Client: What surface does my 64-residue minibinder cover? Its target is a DUF4468 domain-containing protein from unclassified Flavobacteriales.

Target: MKKLLYLSLITISLLLMACPYEGTVELSSYEESLKVDKKLVGEWVSFHEKGGREELLIEKAVKSVFKVSHNQFGENNKFEQKYNYRVYSTEIGEYDIFNIESPEGKYLYCKYGWTGKNEFYIQFIDADFVDKNFKADSVTTENFKSFVTENVNKEEMYGEKLEFYRKYSPEYEKVRMFMKKSGF

Starting binder: MSFFKFGSYKSPEARELHREKQSLLRIYARLDDDDPEDREIQEDALAQLKDVRRQFKELEKREQ

This is the structural model for those sequences.
Amino acid sequence: MKKLLYLSLITISLLLMACPYEGTVELSSYEESLKVDKKLVGEWVSFHEKGGREELLIEKAVKSVFKVSHNQFGENNKFEQKYNYRVYSTEIGEYDIFNIESPEGKYLYCKYGWTGKNEFYIQFIDADFVDKNFKADSVTTENFKSFVTENVNKEEMYGEKLEFYRKYSPEYEKVRMFMKKSGF
Amino acid sequence: MSFFKFGSYKSPEARELHREKQSLLRIYARLDDDDPEDREIQEDALAQLKDVRRQFKELEKREQ
């Protein structure tokens, strides 16, 4: 019965969070993505509770593609999971939308923005928004790109900002200590 | 594939708490430890972040 209790706690925590939309198509091919924001190369941290965090290593792979190594840490610096992704952009209006491709061929999509030299955020395309507003019998790059293009400026298409700090930057060190002092 | 679980919240209350947390982090990141006025802001920001943490925990319990 302890397994059921742990499952309940995990489920309750997930109820506070909406899921990013997980797709089966890229918005455009990576060959068409010729632009790389080189400022993204490096190590980045997004802070969670009690030493929990997301750590990214973003590297330039080939042409316009990032290789992203993502480590998740839980409470007390406990390593939990590692992911690897290919990430490449599709230009839509004034935004670059990242295709975040898993090894299994599934996709997340996000816009990003800079809040400082050592700080950027991402916002994932939200599953509830897509489910409510995207009506297609089958999803293709063409119809999904059209949908994203039509909605790219709508803030409700996106989830909340997830902010990353460049690892070992002055901002990172201050935020790390601030989170620690708060007990967060 | 849910490697970024913290960035979309269904509850309006959770979304506001997340925004408050992120705003406090950005403010704190730019404050100067050696400036007495900034240290006063740091102390206030710390109290606010502790309160945000408490509210997140309370919200999680109510959603059970």

Consultant: The binder's opening loop lies across the target's strands, around H70 and F124, while its two helices meet the target's C-terminal region, around F178 and F184. All structures and effects on binding here are computed predictions, plausible but unmeasured. Each trial modifies the best design so far, the baseline. Substituted residues are the binder's, and those they touch are the target's.

Client: The first trial pairs A29M with E60R. A29 touches target E171, and E60 touches L16. Quick question: does binding improve?

Consultant: No, predicted binding is far worse. No reliable pose emerges, so contacts cannot show which substitution is responsible.

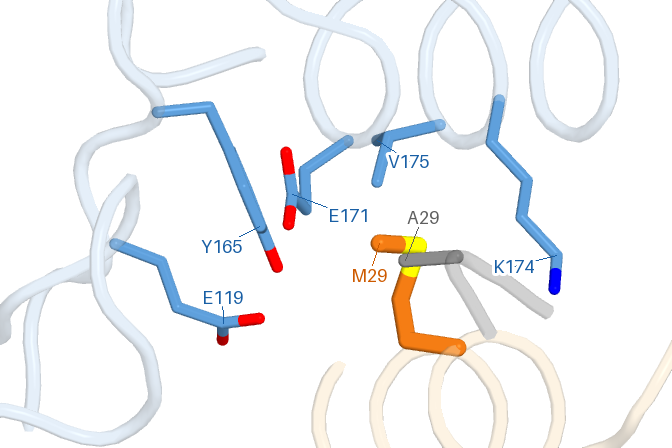
A29M near target E171, K174 and V175, with the old side chain gray, the new one orange and target residues blue. Each close-up shows one of several predicted models, with close polar atoms joined by dashes; some don't hold up in repeat predictions, and the text doesn't count them.

Client: F6 rests on target M17 and H48, and E63 on L16. Does the binder do better with F6W and E63I?

Consultant: No, it is predicted to bind about the same, so neither is kept. W6 reaches target H70, I122, F124, L162 and F164, while I63 stays on L16. The larger ring may simply trade one patch for another.

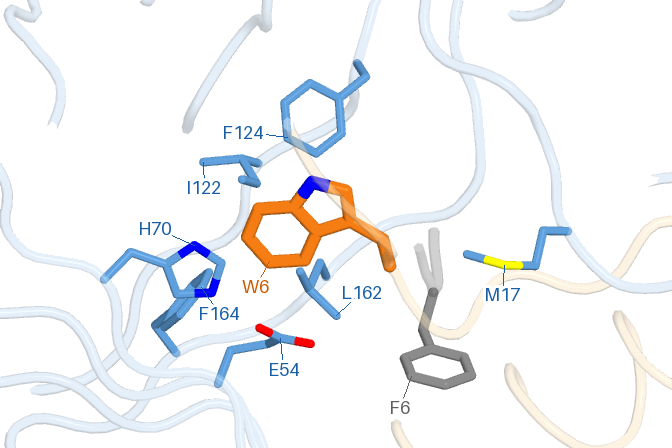
F6W among target M17, H70, I122, F124, L162 and F164.

Client: Q42 grazes target K174, and E60 lies against L16. How does Q42P with E60V rank against the baseline?

Consultant: Below it in predicted binding. P42 has no stable contact, and V60 hardly reaches L16. Proline may disrupt the second helix, and valine also suits helices poorly, but their effects aren't separated.

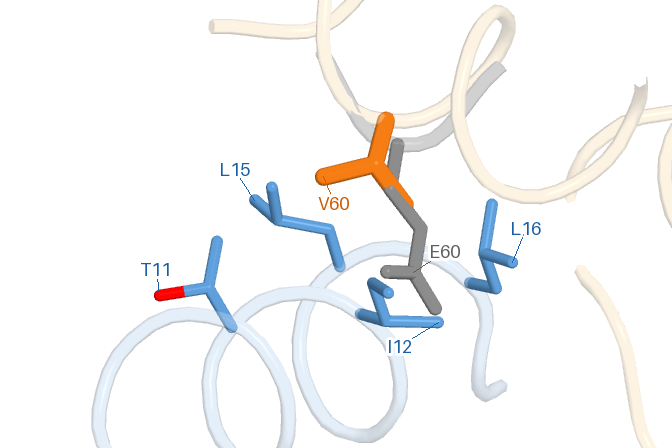
E60V beside target I12, L15 and L16.

Client: Y9 contacts target M17 and E160, and L24 contacts F178. After Y9L and L24V, is binding more or less avid?

Consultant: Far less avid, the prediction suggests, with no dependable pose. Both side chains shrink, so lost packing at either site could be the cause.

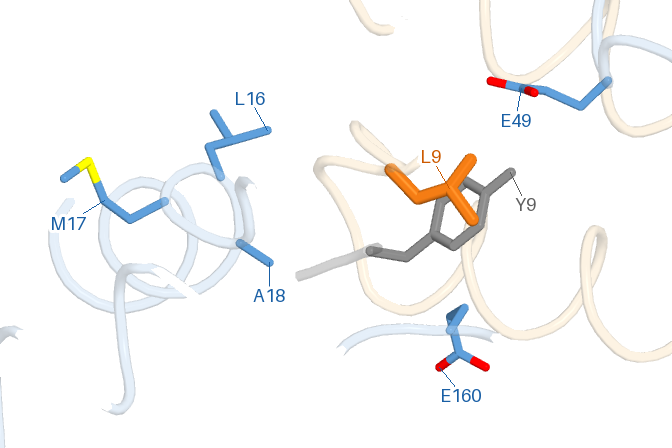
Y9L near target M17, E49 and E160.

Client: K10 touches target A18 and shares a backbone hydrogen bond with L16. I need at least baseline binding. Does K10I clear that bar?

Consultant: Yes, it is predicted to match the baseline, which stays. I10 lies against target L15 instead, perhaps offsetting the lost contacts.

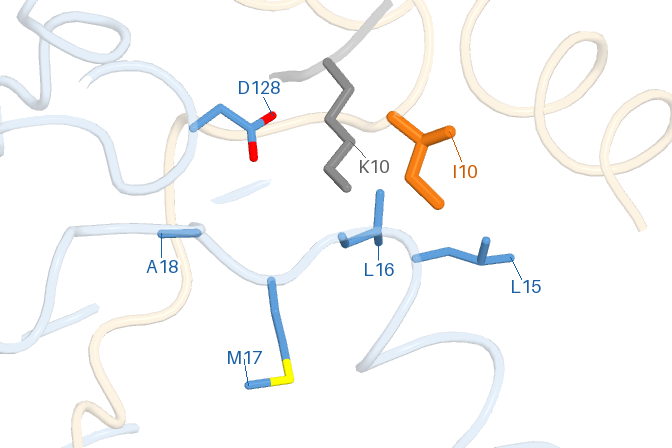
K10I with target L15, L16, A18 and D128.

Client: S8 sits against target A18, their backbones hydrogen-bonded. Claim: S8T binds about as well as the baseline. True or false?

Consultant: True, as modelled, so S8 stays. T8 still touches A18 and bonds to its backbone, so the extra methyl group seems to add little.

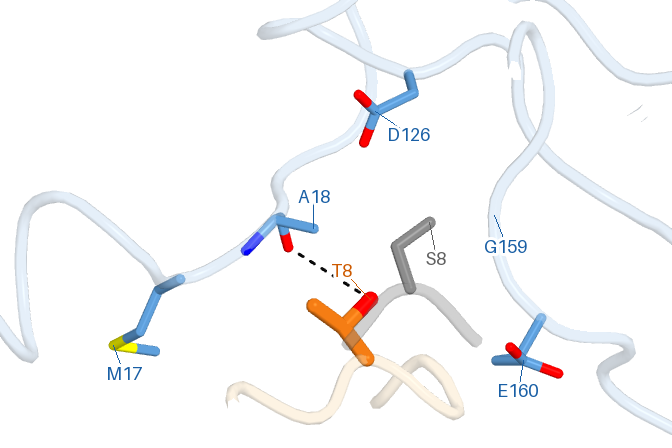
S8T beside target M17, A18 and D126.

Client: Next come F6V and L49F. F6 touches target M17 and H48, while L49 touches F178, S182 and F184. Does binding go up?

Consultant: No, it is predicted to fall sharply, and no trustworthy pose remains. Valine may underfill the loop's site, or phenylalanine may crowd the helical interface.

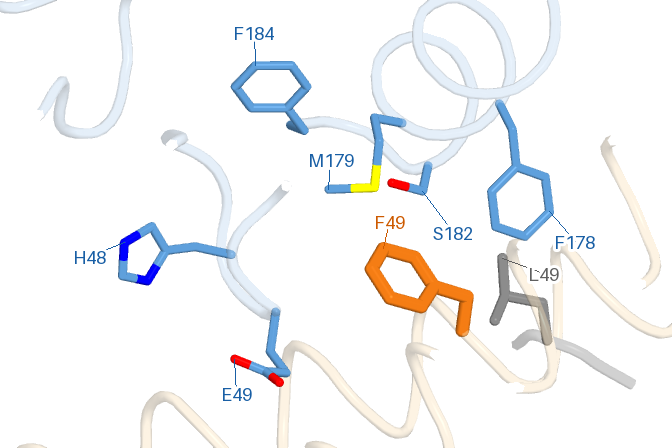
L49F among target F178, M179, S182 and F184.

Client: G7 shares a backbone hydrogen bond with target E160, and L24 leans on F178. Is binding better with G7K and L24I?

Consultant: No, it is computed to be about the same, and neither is kept. The pose shifts, with K7 touching target H48, forming a salt bridge with E49 and bonding through its backbone to E54. I24 retains F178. Losses elsewhere, including binder R15 against target E160, may cancel the gains.

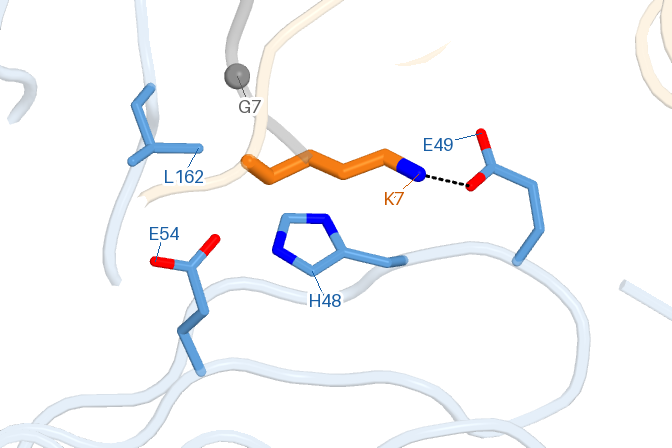
G7K near target H48, E49 and E54, with the old binder overlaid on the new pose.

Client: S8 contacts target A18, and the binder's K50 contacts S182. Where does S8Y with K50M rank?

Consultant: Above the baseline in predicted binding, so both carry forward. Y8 spreads over target A18, C19, P20 and F124, while M50 stays on S182. The ring plausibly covers nonpolar surface beyond the reach of serine or threonine, though methionine may contribute too.

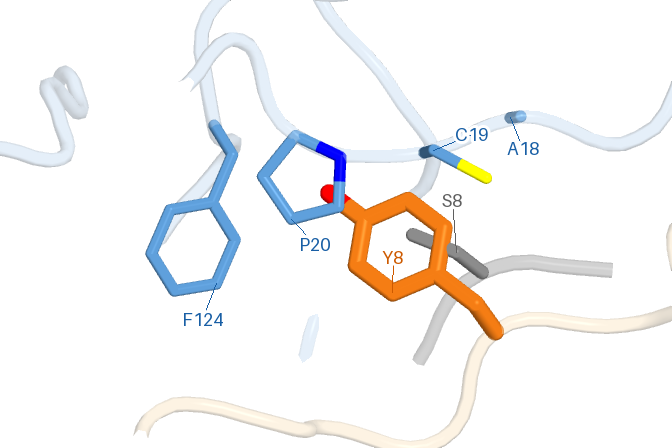
S8Y with target A18, C19, P20 and F124, the old binder overlaid on the new pose.

Client: G7 now lacks a stable contact, and L49 touches target F178, M179, S182 and F184. After G7N and L49F, is binding more or less avid?

Consultant: Less avid, by prediction. The pose shifts, N7 meets target H48, and F49 exchanges target F184 for E49. Binder L24 also loses F178. Both variants containing L49F suffer, which suggests crowding, although neither isolates it.

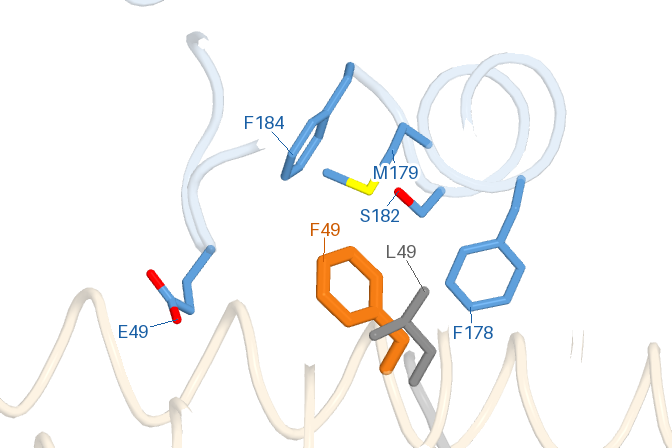
L49F beside target E49, F178, M179, S182 and F184.

Client: L25, in the first helix, nestles against target V175, F178 and M179. Is L25I at least as good as the baseline?

Consultant: No, predicted binding falls far short. I25 keeps those partners and adds Y165, but binder K21 loses its hydrogen bond to target F47, and binder Q22 loses E163. Branching nearer the backbone may change how the helix sits.

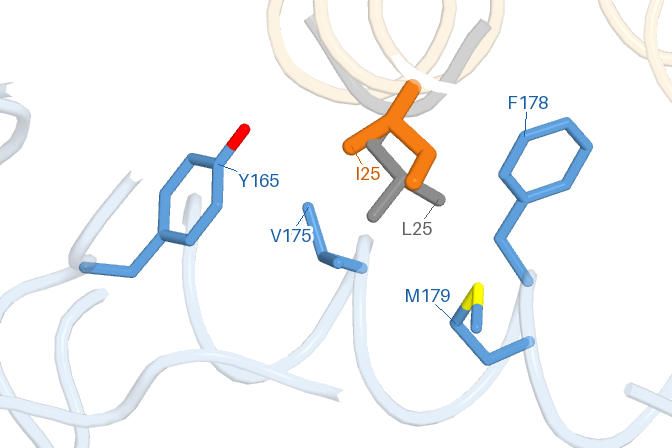
L25I among target Y165, V175, F178 and M179.

Client: R53 touches target G183 and F184, hydrogen-bonding to the G183 backbone. Claim: R53Y leaves binding about equal. True or false?

Consultant: True, in the prediction, and R53 stays. Y53 loses the hydrogen bond but keeps both neighbors and adds target K50, suggesting that packing can compensate.

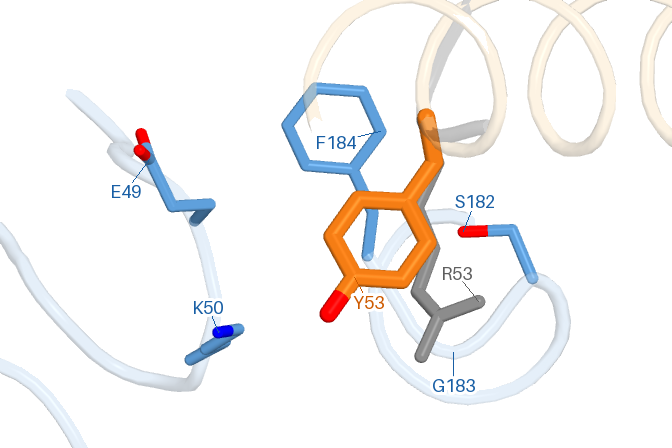
R53Y near target K50, G183 and F184.

Client: Quick question about L24, which rests on target F178: does L24F strengthen binding?

Consultant: No, predicted binding is far weaker, without a reliable pose. Since isoleucine is tolerated alongside G7K, the ring is probably too bulky here.

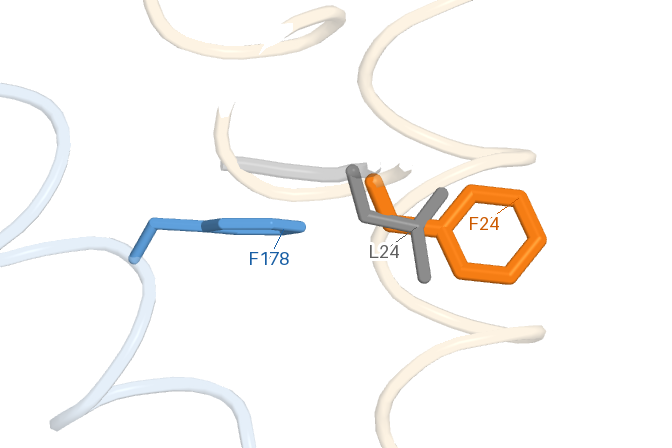
L24F beside target F178.

Client: K21 hydrogen-bonds to the backbone of target F47 and touches F184. Does the binder do better with K21M?

Consultant: Yes, predicted binding improves, and M21 joins the baseline. It fits against target F47, H48, E49 and M179, while binder H18 gains a hydrogen bond to E49. An uncharged, flexible chain probably suits this partly nonpolar site better than lysine.

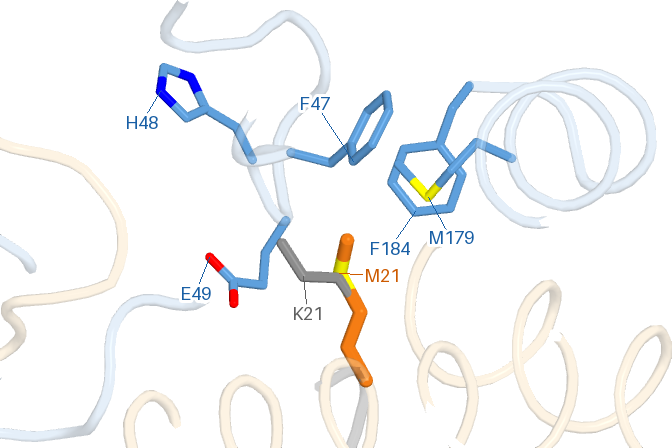
K21M among target F47, H48, E49, M179 and F184.

Client: H18 contacts target E49 and E160, with hydrogen bonds to E49 and the K161 backbone. How does H18F rank?

Consultant: Level with the baseline in predicted binding, so H18 stays. F18 lies against target H48 and L162, and binder Q22 gains bonds to the target backbone. These may replace what histidine supplies.

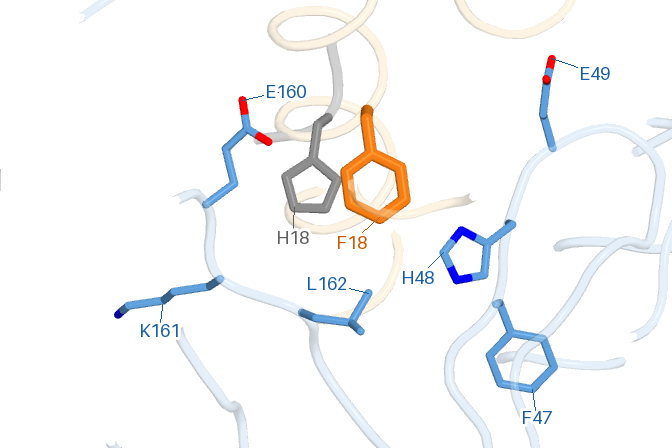
H18F near target H48, E49, K161 and L162.

Client: F3 touches target Y83, Y85 and L108, and its backbone bonds to Q72. R53 contacts G183 and F184. After F3P and R53K, is binding more or less avid?

Consultant: Apparently neither; modelled binding looks unchanged, and the baseline stands. P3 has no lasting contact, while K53 keeps F184 and the bond to G183. The contacts don't explain why losing the ring costs so little.

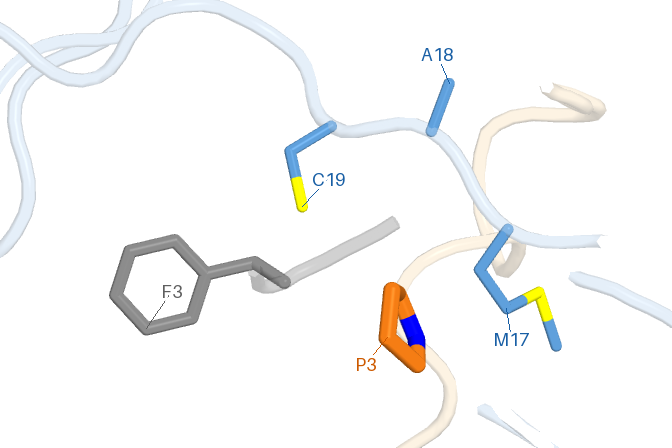
F3P with target M17, A18 and C19, the old binder overlaid on the new pose.

Client: Y8 covers target A18, C19, P20 and G159 and hydrogen-bonds to D126. Y28 touches K174 and F178. Does Y8N with Y28D at least match the baseline?

Consultant: No, it is predicted to fall far short. N8 only brushes A18 and C19, D28 keeps just F178, and binder L24 loses F178. Removing either ring could plausibly loosen the interface.

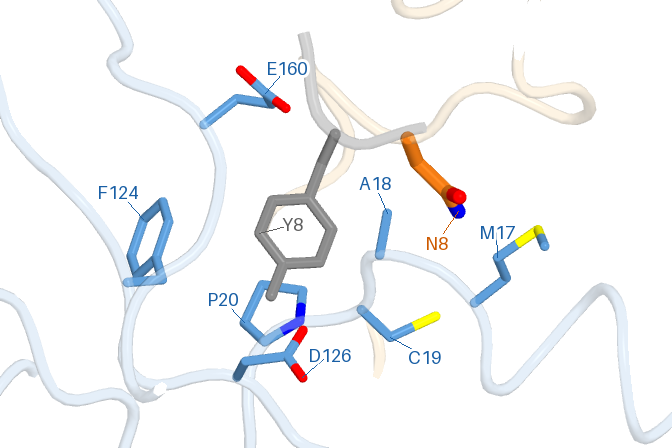
Y8N near target A18, C19, P20 and D126.

Client: L46 touches target F178, K181 and S182, and E60 now touches target K50. Claim: L46V with E60L binds about like the baseline. True or false?

Consultant: False; it is predicted to bind better, and both are kept. V46 retains F178 and K181, L60 spans target L16 and K50, and binder Y28 gains a hydrogen bond to K181. Leucine may offer nonpolar reach that valine lacks at position 60, but either substitution could be responsible.

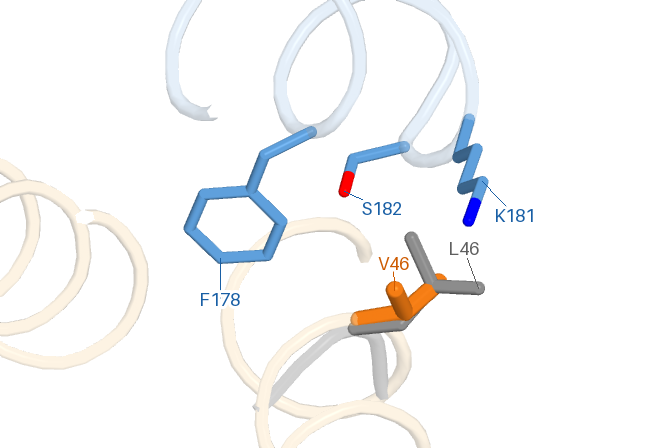
L46V beside target F178, K181 and S182.

Client: Which design is best overall?

Consultant: The one carrying S8Y, K21M, L46V, K50M and E60L. It is predicted to bind far better than the start, with a confidently modelled interface.

Final binder: MSFFKFGYYKSPEARELHREMQSLLRIYARLDDDDPEDREIQEDAVAQLMDVRRQFKELLKREQ

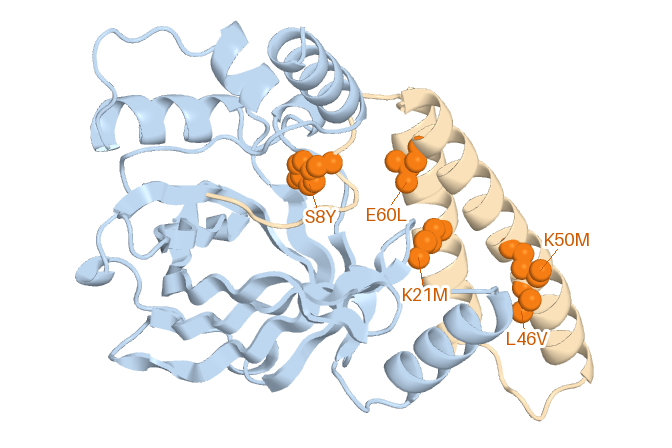
The final complex, with the target pale blue, the binder pale orange and side chains that differ from the start as orange spheres.

Client: So what does this target want from a binder?

Consultant: The predictions favor aromatic residues in the binder's opening loop: F4 and F6 over the target's strands, and Y8 by target P20 and F124. Position 4 is untested, and position 3 appears more forgiving.

In the first helix, they favor methionine at 21, leucines at 24 and 25, and tyrosine at 28, together covering target F47, F178 and M179. Binder R19, R26 and R30 pair with target E160, E163 and E119, though no trial tests those salt bridges. In the second helix, the favored design has nonpolar V46, L49, M50 and L60.

Shape appears to matter as much as hydrophobicity around target F178, so the predictions argue most clearly against L24F and L25I. With less certainty, because the substitutions come in pairs, they also discourage phenylalanine at 49, proline in the second helix, and small replacements for the binder's rings at 6, 8, 9 and 28.